The starting design is a 124-residue nanobody (VHH) modelled against molybdenum cofactor cytidylyltransferase from Cytophagales, with its CDR3 lying along a helix and a strand of the target. All structures and effects on binding are computed estimates, plausible but never measured.

Target sequence, possibly a single domain: MGLAAIVLAAGASTRMGQAKQLMMIQDEPMINRVFNLIEPLSFPIVFCVTGAHHKRICEVIPDEVGVIHNKRWSTGLGGSIQIGINHVMDRKEIDGVFLFLSDQPFILTSDLKKMVELYSANPDSCIASSYGGVPGVPAIIPRRYFSSLSKLEGSTGAKSMMTQTETNLVLFQHSRELVDIDTIEDYHSAIHFF

Starting design: EVQLVESGGGLVQPGGSLRLSCAASGRIFRINAMGWYRQAPGKGRELVAGIRTSSGSTGYADSVKGRFTISRDNAKNTLYLQMNSLRPEDTAVYYCAFEIELTYNGIQYKKVYWGQGTLVTVSS

Predicted complex (target, then binder):
Amino acid sequence: MGLAAIVLAAGASTRMGQAKQLMMIQDEPMINRVFNLIEPLSFPIVFCVTGAHHKRICEVIPDEVGVIHNKRWSTGLGGSIQIGINHVMDRKEIDGVFLFLSDQPFILTSDLKKMVELYSANPDSCIASSYGGVPGVPAIIPRRYFSSLSKLEGSTGAKSMMTQTETNLVLFQHSRELVDIDTIEDYHSAIHFF
Amino acid sequence: EVQLVESGGGLVQPGGSLRLSCAASGRIFRINAMGWYRQAPGKGRELVAGIRTSSGSTGYADSVKGRFTISRDNAKNTLYLQMNSLRPEDTAVYYCAFEIELTYNGIQYKKVYWGQGTLVTVSS
Repeated sequence: MGLAAIVLAAGASTRMGQAKQLMMIQDEPMINRVFNLIEPLSFPIVFCVTGAHHKRICEVIPDEVGVIHNKRWSTGLGGSIQIGINHVMDRKEIDGVFLFLSDQPFILTSDLKKMVELYSANPDSCIASSYGGVPGVPAIIPRRYFSSLSKLEGSTGAKSMMTQTETNLVLFQHSRELVDIDTIEDYHSAIHFF
Repeated sequence: EVQLVESGGGLVQPGGSLRLSCAASGRIFRINAMGWYRQAPGKGRELVAGIRTSSGSTGYADSVKGRFTISRDNAKNTLYLQMNSLRPEDTAVYYCAFEIELTYNGIQYKKVYWGQGTLVTVSS
């Protein structure tokens, strides 16, 4: 089962005058901690979709990580996902993608391994991280949904596709609480409506 | 594999009633939540009503409160939606959904199963 890992790092998100994904955690850029935690999963393809901070990200990430520059990063996350999917669309050995954000350095590798194991048992399903019952990234998206991802526009993310009635969905609860302020307002739109 | 089958849709005049059923088949260990959604042509999917099995609590969209009633039969793993005082704006494909708790190799997870949908048309 071949998964391409896509780290989404195109946004201009700043904190204290710095790109959030480049802020240091114990003498290491945040985005590099994300690459370190996914490295043991040995994905056949690992790449980063860059944008606002393209040059600085290229200077710090491991040389073996592929880079795709989204020059239209200001139009939103949907375009970055679309570009990532288009990069792997024609690679028949890839049967799904594992999407990651560049600013979640505290996810456990052991939890990601469990998500891959669930995907092996549910190869036709999206395996999503649960944010209070609402699906989010990190998420495994099977190839059968690549065309839906390739049509994403503007600020829409993978969540909008994962919540469609025709989408097979598995929710995985990480052993650490994941915090994503953008998903809190969406808790009321999912099957988990109580 | 768990399968959900909706029934009870059809054509009804405004002010009429319909009762939708959603029967679950397959091996079901534990149902966490159940609900009805609908999708009108050209519109997004919206929640209509839901039941949380742990608390027994129910919830309804404002547009259907007082007119629709969700209920279930635990012995048959069947979910119902009684729809009274139907209006043309209730016209949609209605879907049931079950959120089921599962385990694989000691990994606990939840999976949402959807039915194929049943069409409700409210028209004179």

Numbering is sequential along each chain and follows no antibody scheme. Residues belong to the binder unless assigned to the target.

In CDR3, Tyr104 rests against target helix residues Glu117 and Ala121, and Asn105 hydrogen-bonds to that glutamate. Ile107 and Tyr109 bridge the helix and strand, while Lys110 and Val112 pair with the backbone of target Leu171 and Leu169. Framework residues Arg45, Tyr95 and Trp114 meet the target loop from Thr163 to Thr165. Tyr37, Leu47 and Arg52 reach the target's C-terminal tail at Ile191, Phe193 and Phe194.

## Trial 1: position 34

The prediction for p.Met34Phe is probably no real difference in affinity. Met34 in CDR1 only grazes target Phe193, and the bulkier phenylalanine makes no lasting contact. Leu47 also loses its packing against target Phe193, apparently at little cost. The starting design remains the baseline, the best design so far.

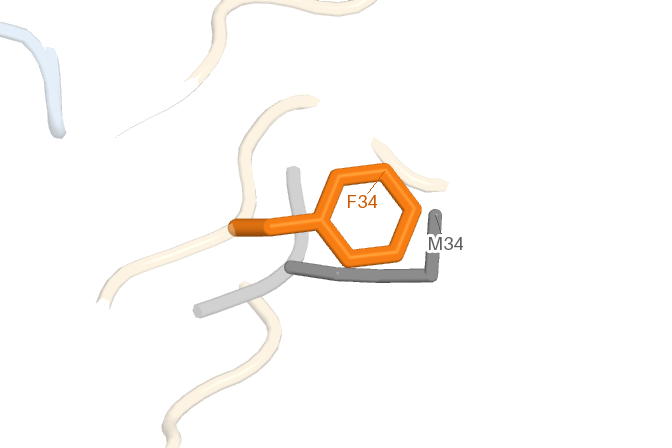
Close-up of p.Met34Phe, with the old side chain gray and the new one orange; target residues, blue in close-ups, are too distant to be drawn here. Each close-up shows one of several predicted models, with close polar atoms joined by dashes; the text goes by what most predictions agree on, which may be fewer bonds.

## Trial 2: positions 51, 52, 108 and 111

For the variant with p.Ile51Asp, p.Arg52Lys, p.Gln108Lys and p.Lys111Asp, predicted binding deteriorates sharply. In the baseline, Arg52 leans on target Phe194 and Lys111 on target Val170, while the other two residues make marginal contact. The variant cannot be placed reliably. New carboxylates near hydrophobic surfaces may be responsible, but no substitution is isolated, and none is kept.

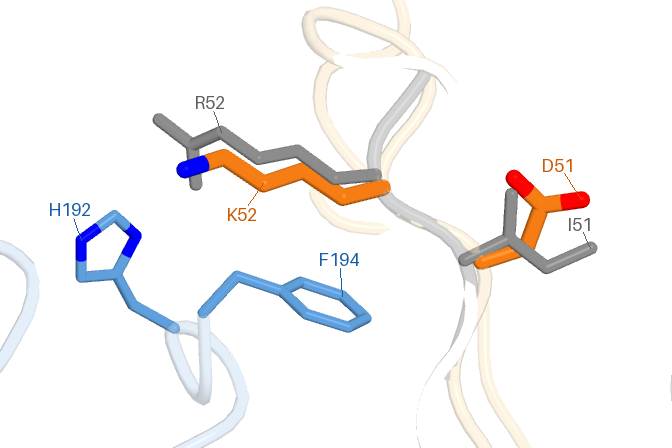
The p.Arg52Lys and p.Ile51Asp substitutions, laid onto the baseline pose, with target His192 and Phe194.

## Trial 3: position 104

With p.Tyr104Gln present, the binder's hold is expected to loosen greatly. The tyrosine lies against target Glu117 and Ala121, whereas the glutamine variant has no dependable pose. A flexible amide probably cannot replace a broad ring on this helix, and Tyr104 stays.

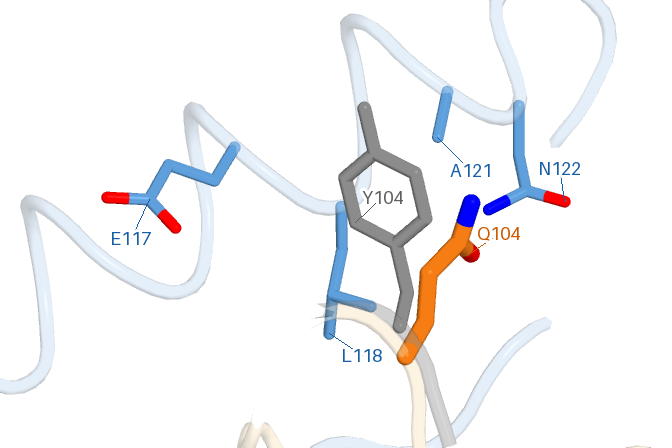
The p.Tyr104Gln substitution with target Glu117, Leu118, Ala121 and Asn122.

## Trial 4: positions 59 and 108

Once p.Gly59Asn and p.Gln108Glu are made, the modelled interaction is strengthened. Gly59 in CDR2 scarcely reaches target Phe194, but asparagine hydrogen-bonds to that residue's backbone. Position 108 brushes target Phe172 before and after, and Leu47 loses contact with target Phe193. The new bond may explain the gain, although the added charge could also contribute. Both substitutions enter the baseline.

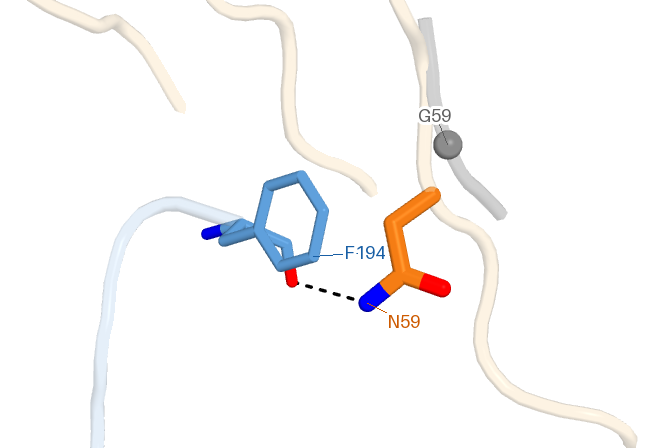
The p.Gly59Asn substitution beside target Phe194.

## Trial 5: positions 99 and 110

The variant with p.Glu99Gln and p.Lys110Asp is predicted to bind better. Glu99 only skims target Leu171; glutamine packs against it and target Gly133, and hydrogen-bonds to the glycine's backbone. Unlike a carboxylate, its amide can donate a hydrogen bond, which may suit this loop.

Position 110 keeps its backbone bond to target Leu171 despite the charge reversal. Val112 gains packing with target Leu169 and Leu171, and Tyr95 with target Thr165, while Lys111 lets go of target Asn122 and Val170. Both substitutions are carried forward, their separate effects unknown.

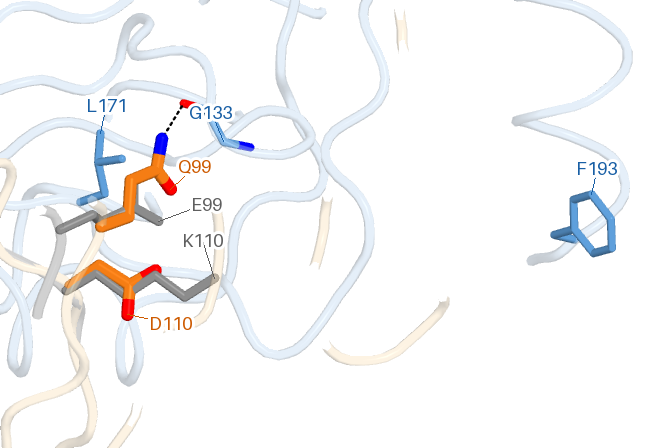
The p.Lys110Asp and p.Glu99Gln substitutions with target Gly133, Leu171 and Phe193.

## Trial 6: position 33

The prediction for p.Ala33Val is a probable gain in affinity. Neither side chain at this CDR1 position touches the target consistently in this comparison, so the contacts do not explain the result. Val33 joins the baseline.

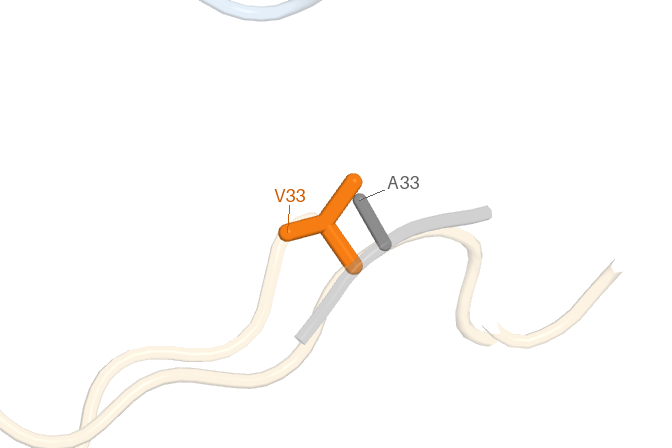
The p.Ala33Val substitution, with no target residue near enough to be drawn.

## Trial 7: position 107

For the p.Ile107Gln variant, computed binding deteriorates severely. Ile107 nestles among target Lys114, Glu117, Leu118 and Phe172, and with glutamine no reliable complex emerges. The leucine, the phenylalanine and the carbon stems of the charged residues probably form a nonpolar patch that accommodates an amide poorly. The baseline keeps Ile107.

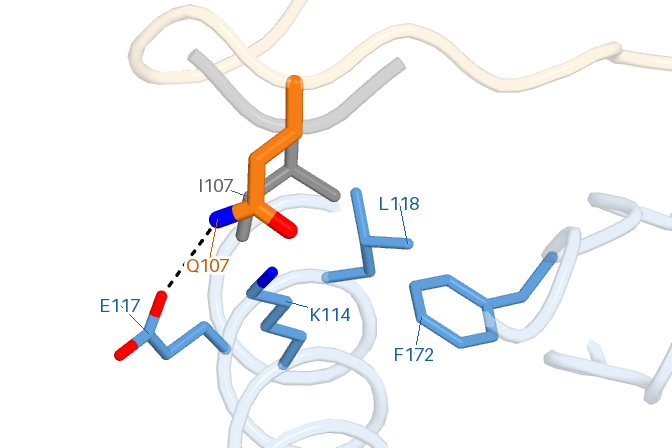
The p.Ile107Gln substitution among target Lys114, Glu117, Leu118 and Phe172.

## Trial 8: positions 105 and 110

With p.Asn105Ser and p.Asp110Leu present, the binder's hold is predicted to loosen greatly. The shorter serine loses the hydrogen bond to target Glu117 and hardly reaches it. Leu110 retains the backbone bond and adds packing against target Leu171, but Gln99 stops packing there. Either loss could matter, and neither substitution is kept.

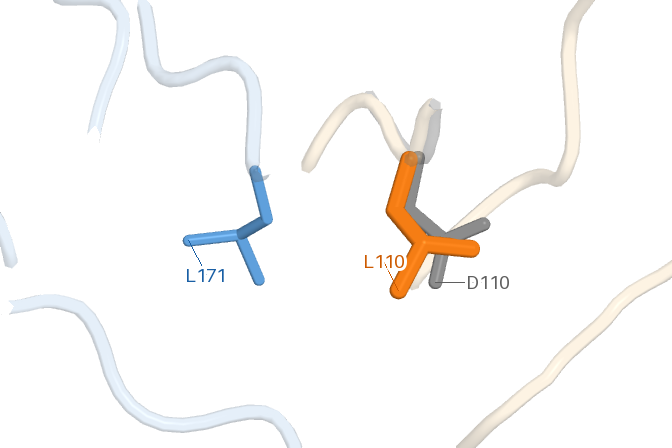
The p.Asp110Leu substitution beside target Leu171.

## Trial 9: positions 99, 107, 108 and 110

Once p.Gln99Glu, p.Ile107Val, p.Glu108Gln and p.Asp110Ser are made, the modelled interaction is severely undermined. No trustworthy pose remains for comparison. The variant removes the amide that bonds to target Gly133 and shortens the side chain against target Leu118 and Phe172. Both are plausible costs, inseparable from the changes at 108 and 110 along the target strand. The baseline stands.

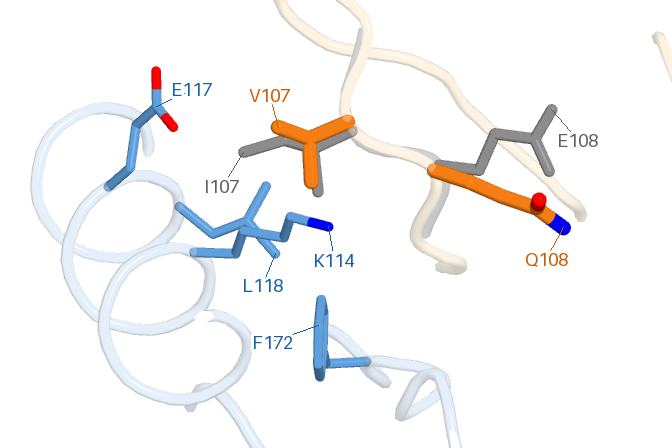
The p.Ile107Val and p.Glu108Gln substitutions with target Lys114, Glu117, Leu118 and Phe172.

## Trial 10: positions 105 and 107

The variant with p.Asn105His and p.Ile107Trp is expected to bind far worse. Both original residues engage target Glu117, by hydrogen bonding and packing respectively, and the variant finds no convincing placement. Tryptophan is hydrophobic but may be too large for the isoleucine's site, while histidine may miss the asparagine's bonding geometry. Both are discarded.

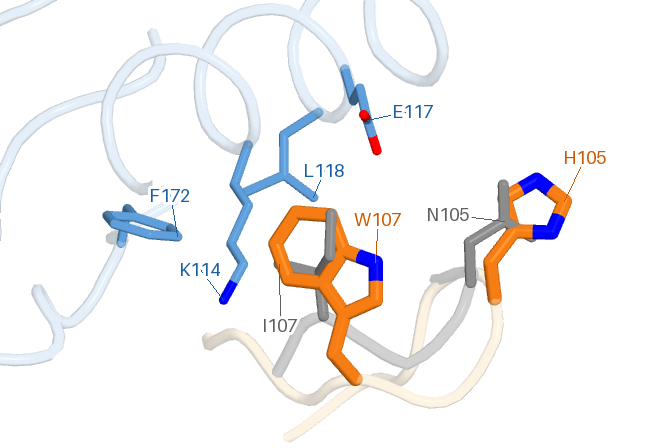
The p.Ile107Trp and p.Asn105His substitutions with target Lys114, Glu117, Leu118 and Phe172.

## Trial 11: positions 52, 107, 110 and 112

The prediction for p.Arg52Leu, p.Ile107Val, p.Asp110Ser and p.Val112Arg together is a large loss in affinity. In the baseline, Arg52 now bonds to the backbone of target Gly132, and Asp110 and Val112 pair with the target strand. The variant's position is unresolved. A charged arginine would probably sit poorly where Val112 covers target Leu169 and Leu171, though trimming Ile107 or the other changes may also hurt. None is retained.

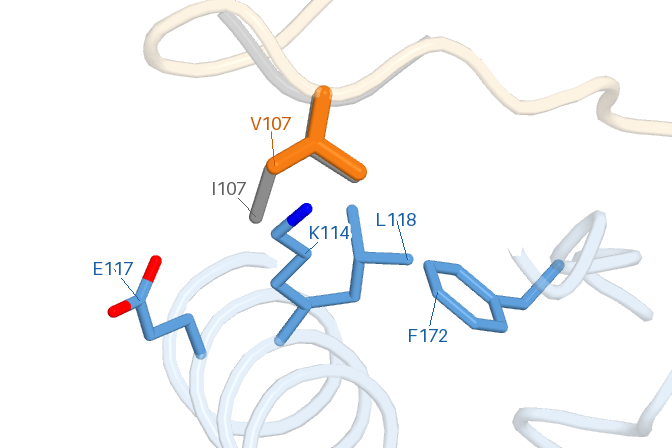
The p.Ile107Val substitution among target Lys114, Glu117, Leu118 and Phe172.

## Trial 12: position 109

For the p.Tyr109Leu variant, predicted binding deteriorates sharply. Tyr109 spans target Leu118 in the helix and target Val170 in the strand, and leucine yields no credible pose. Hydrophobicity alone seems insufficient: the ring's reach, its flat shape or its hydroxyl may be needed. Tyr109 stays.

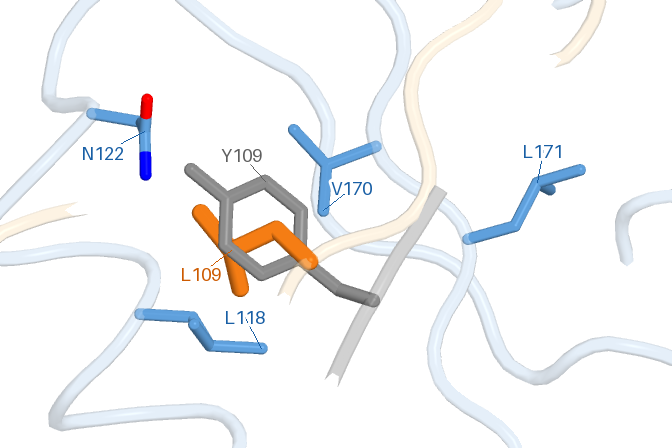
The p.Tyr109Leu substitution, laid onto the baseline pose, with target Leu118, Asn122, Val170 and Leu171.

## Trial 13: positions 107 and 109

With p.Ile107Gly and p.Tyr109Thr present, the binder's hold is expected to loosen drastically. The original side chains jointly cover target Leu118, Val170 and Phe172, and without them the binder has no well-defined placement. Lost nonpolar surface is the likely cause, perhaps compounded by glycine's flexibility. The baseline is unchanged.

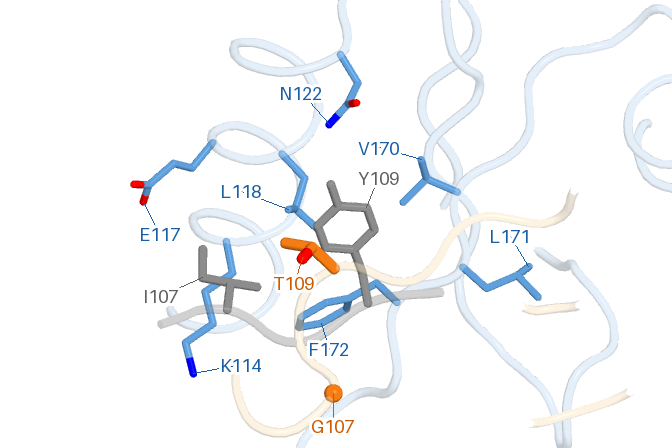
The p.Ile107Gly and p.Tyr109Thr substitutions, laid onto the baseline pose, with target residues including Leu118, Val170 and Phe172.

## Trial 14: positions 104 and 110

Once p.Tyr104His and p.Asp110Ile are made, the computed interaction is undermined. Histidine's smaller ring still meets target Glu117 and Ala121 but misses target Leu118, which Tyr104 reaches in this baseline. Ile110 keeps the backbone bond and packs against target Leu171 while Gln99 ceases to, echoing trial 8. Hydrogen bonds from Arg45 to target Thr165 and from Arg52 to target Gly132 also disappear. The cost cannot be apportioned, and both substitutions are dropped.

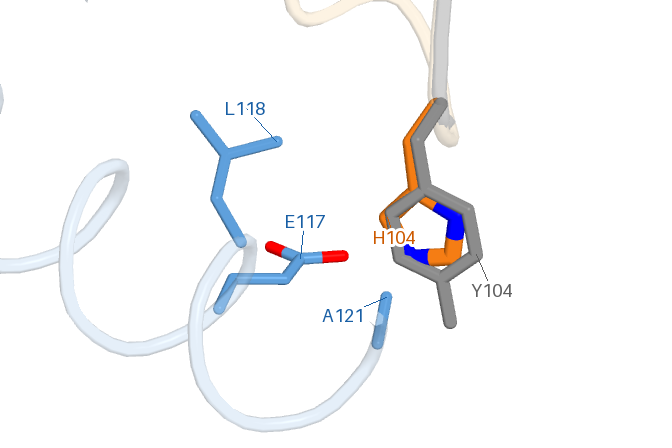
The p.Tyr104His substitution with target Glu117, Leu118 and Ala121.

## Trial 15: positions 59, 99, 102 and 110

The variant with p.Asn59Gly, p.Gln99Glu, p.Leu102Tyr and p.Asp110Ser is predicted to bind worse. Glu99 forfeits the bond to target Gly133 and most contact with target Leu171, which plausibly contributes. Ser110 preserves the strand pairing. Positions 59 and 102 make no stable contact in either design, so the earlier Asn59 bond has not persisted. Lys111 regains target Val170, but Arg45 and Arg52 lose the same bonds as in trial 14. The baseline stands.

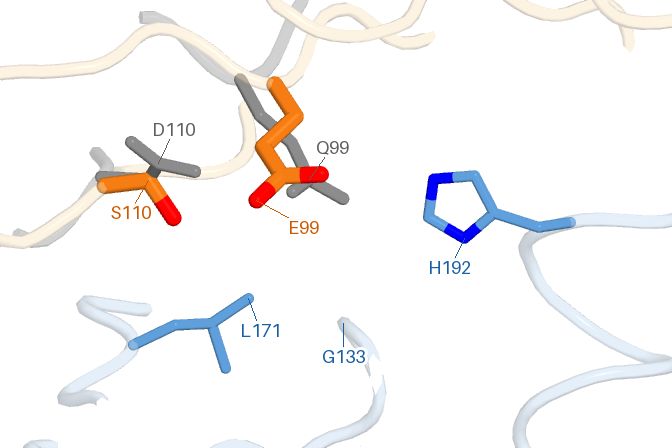
The p.Gln99Glu and p.Asp110Ser substitutions with target Gly133, Leu171 and His192.

## Trial 16: positions 52, 53, 57 and 102

The prediction for p.Arg52Ile, p.Thr53Ala, p.Ser57Arg and p.Leu102Tyr together is a probable gain in affinity. Position 52 trades its hydrogen bond to target Gly132 for packing against target Ile191 and Phe193. The other positions make no persistent contact before or after. A branched hydrocarbon plausibly suits these nonpolar tail residues, although its effect is not isolated. All four substitutions enter the baseline.

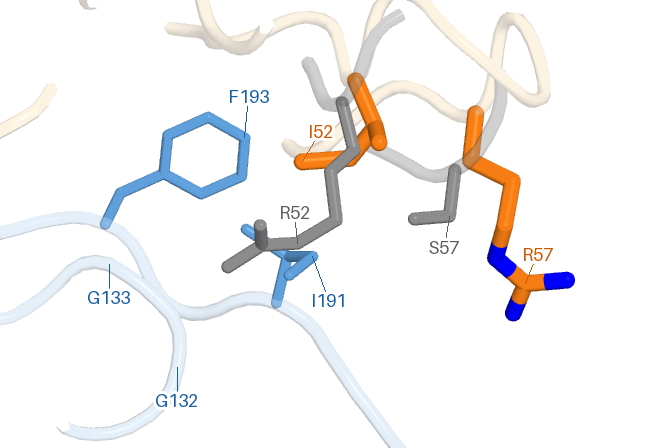
The p.Arg52Ile and p.Ser57Arg substitutions with target Gly132, Gly133, Ile191 and Phe193.

## Trial 17: positions 107 and 110

For the variant with p.Ile107Asp and p.Asp110His, modelled binding deteriorates severely. No reliable arrangement is found. Aspartate would bring a negative charge to where Ile107 meets target Leu118, Phe172 and the like-charged Glu117. That likely mismatch agrees with trial 7, though histidine beside target Leu171 may add to it. Neither substitution is kept.

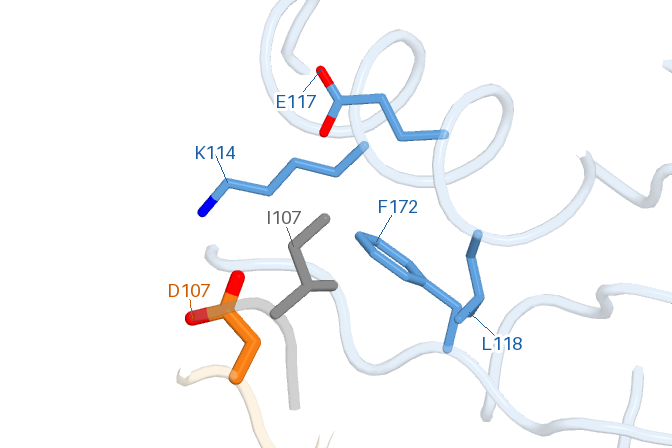
The p.Ile107Asp substitution among target Lys114, Glu117, Leu118 and Phe172.

## Trial 18: positions 51, 99, 109 and 112

With p.Ile51Leu, p.Gln99His, p.Tyr109Phe and p.Val112Leu present, the binder's hold is predicted to loosen greatly. His99 rests against target Gly133 and Phe194 but lacks glutamine's hydrogen bond. Leu112 keeps its bond and packing with target Leu169 while losing target Leu171 and Phe194, and position 51 loses a faint contact with target Phe193.

Phe109 preserves the packing against target Leu118 and Val170, and Lys111 gains contact with the latter. The losses at 99 and 112 offer an explanation, but a role for the missing tyrosine hydroxyl cannot be excluded. The baseline is retained.

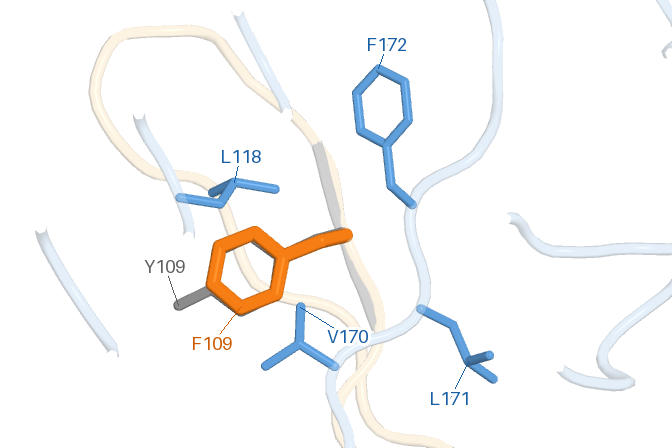
The p.Tyr109Phe substitution with target Leu118, Val170, Leu171 and Phe172.

## The final design and what the target favors

The best design overall comes from trial 16: EVQLVESGGGLVQPGGSLRLSCAASGRIFRINVMGWYRQAPGKGRELVAGIIASSGRTNYADSVKGRFTISRDNAKNTLYLQMNSLRPEDTAVYYCAFQIEYTYNGIEYDKVYWGQGTLVTVSS

It carries p.Ala33Val, p.Arg52Ile, p.Thr53Ala, p.Ser57Arg, p.Gly59Asn, p.Glu99Gln, p.Leu102Tyr, p.Gln108Glu and p.Lys110Asp. It is predicted to bind far better than the starting design, through a confidently modelled interface. In this complex, Val33, Leu47, Ile52 and Asn59 gather around target Phe193, while Tyr37, Val112 and Trp114 meet target Phe194.

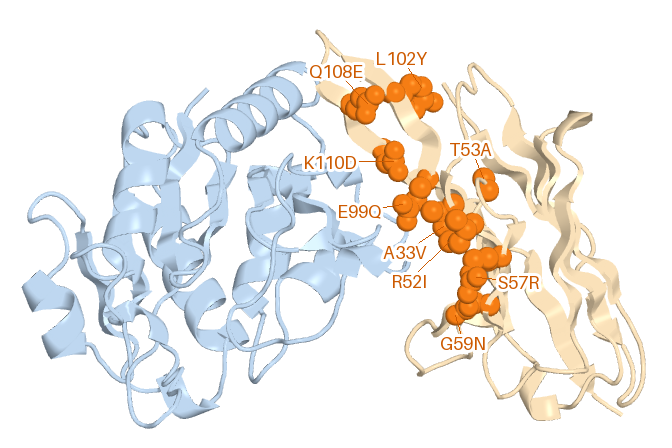
The whole final complex, with the target pale blue, the binder pale orange and side chains that differ from the start as orange spheres.

The predictions favor a binder whose CDR3 closely fits the target surface formed by Glu117, Leu118, Ala121, Val170 and Phe172. Single substitutions give the clearest support to tyrosines at 104 and 109 and a branched, nonpolar isoleucine at 107. They also favor valine over alanine at 33, for less evident reasons.

Combined substitutions more tentatively favor amides at 105 and 99, bonding to target Glu117 and the backbone of target Gly133, and isoleucine at 52 against the target's hydrophobic tail. Asp110 and the compact Val112 are the preferred partners for backbone pairing with target Leu171 and Leu169.

The predictions argue against polar, smaller or much bulkier residues at 107, nonaromatic replacements at 104 or 109, and a return to glutamate at 99. Added hydrophobic contact is not enough in itself: variants with leucine or isoleucine at 110 gain packing there yet fare worse overall. The favored designs keep the CDR3 packing and strand pairing intact while adding contacts with the target's Gly133 loop and C-terminal tail.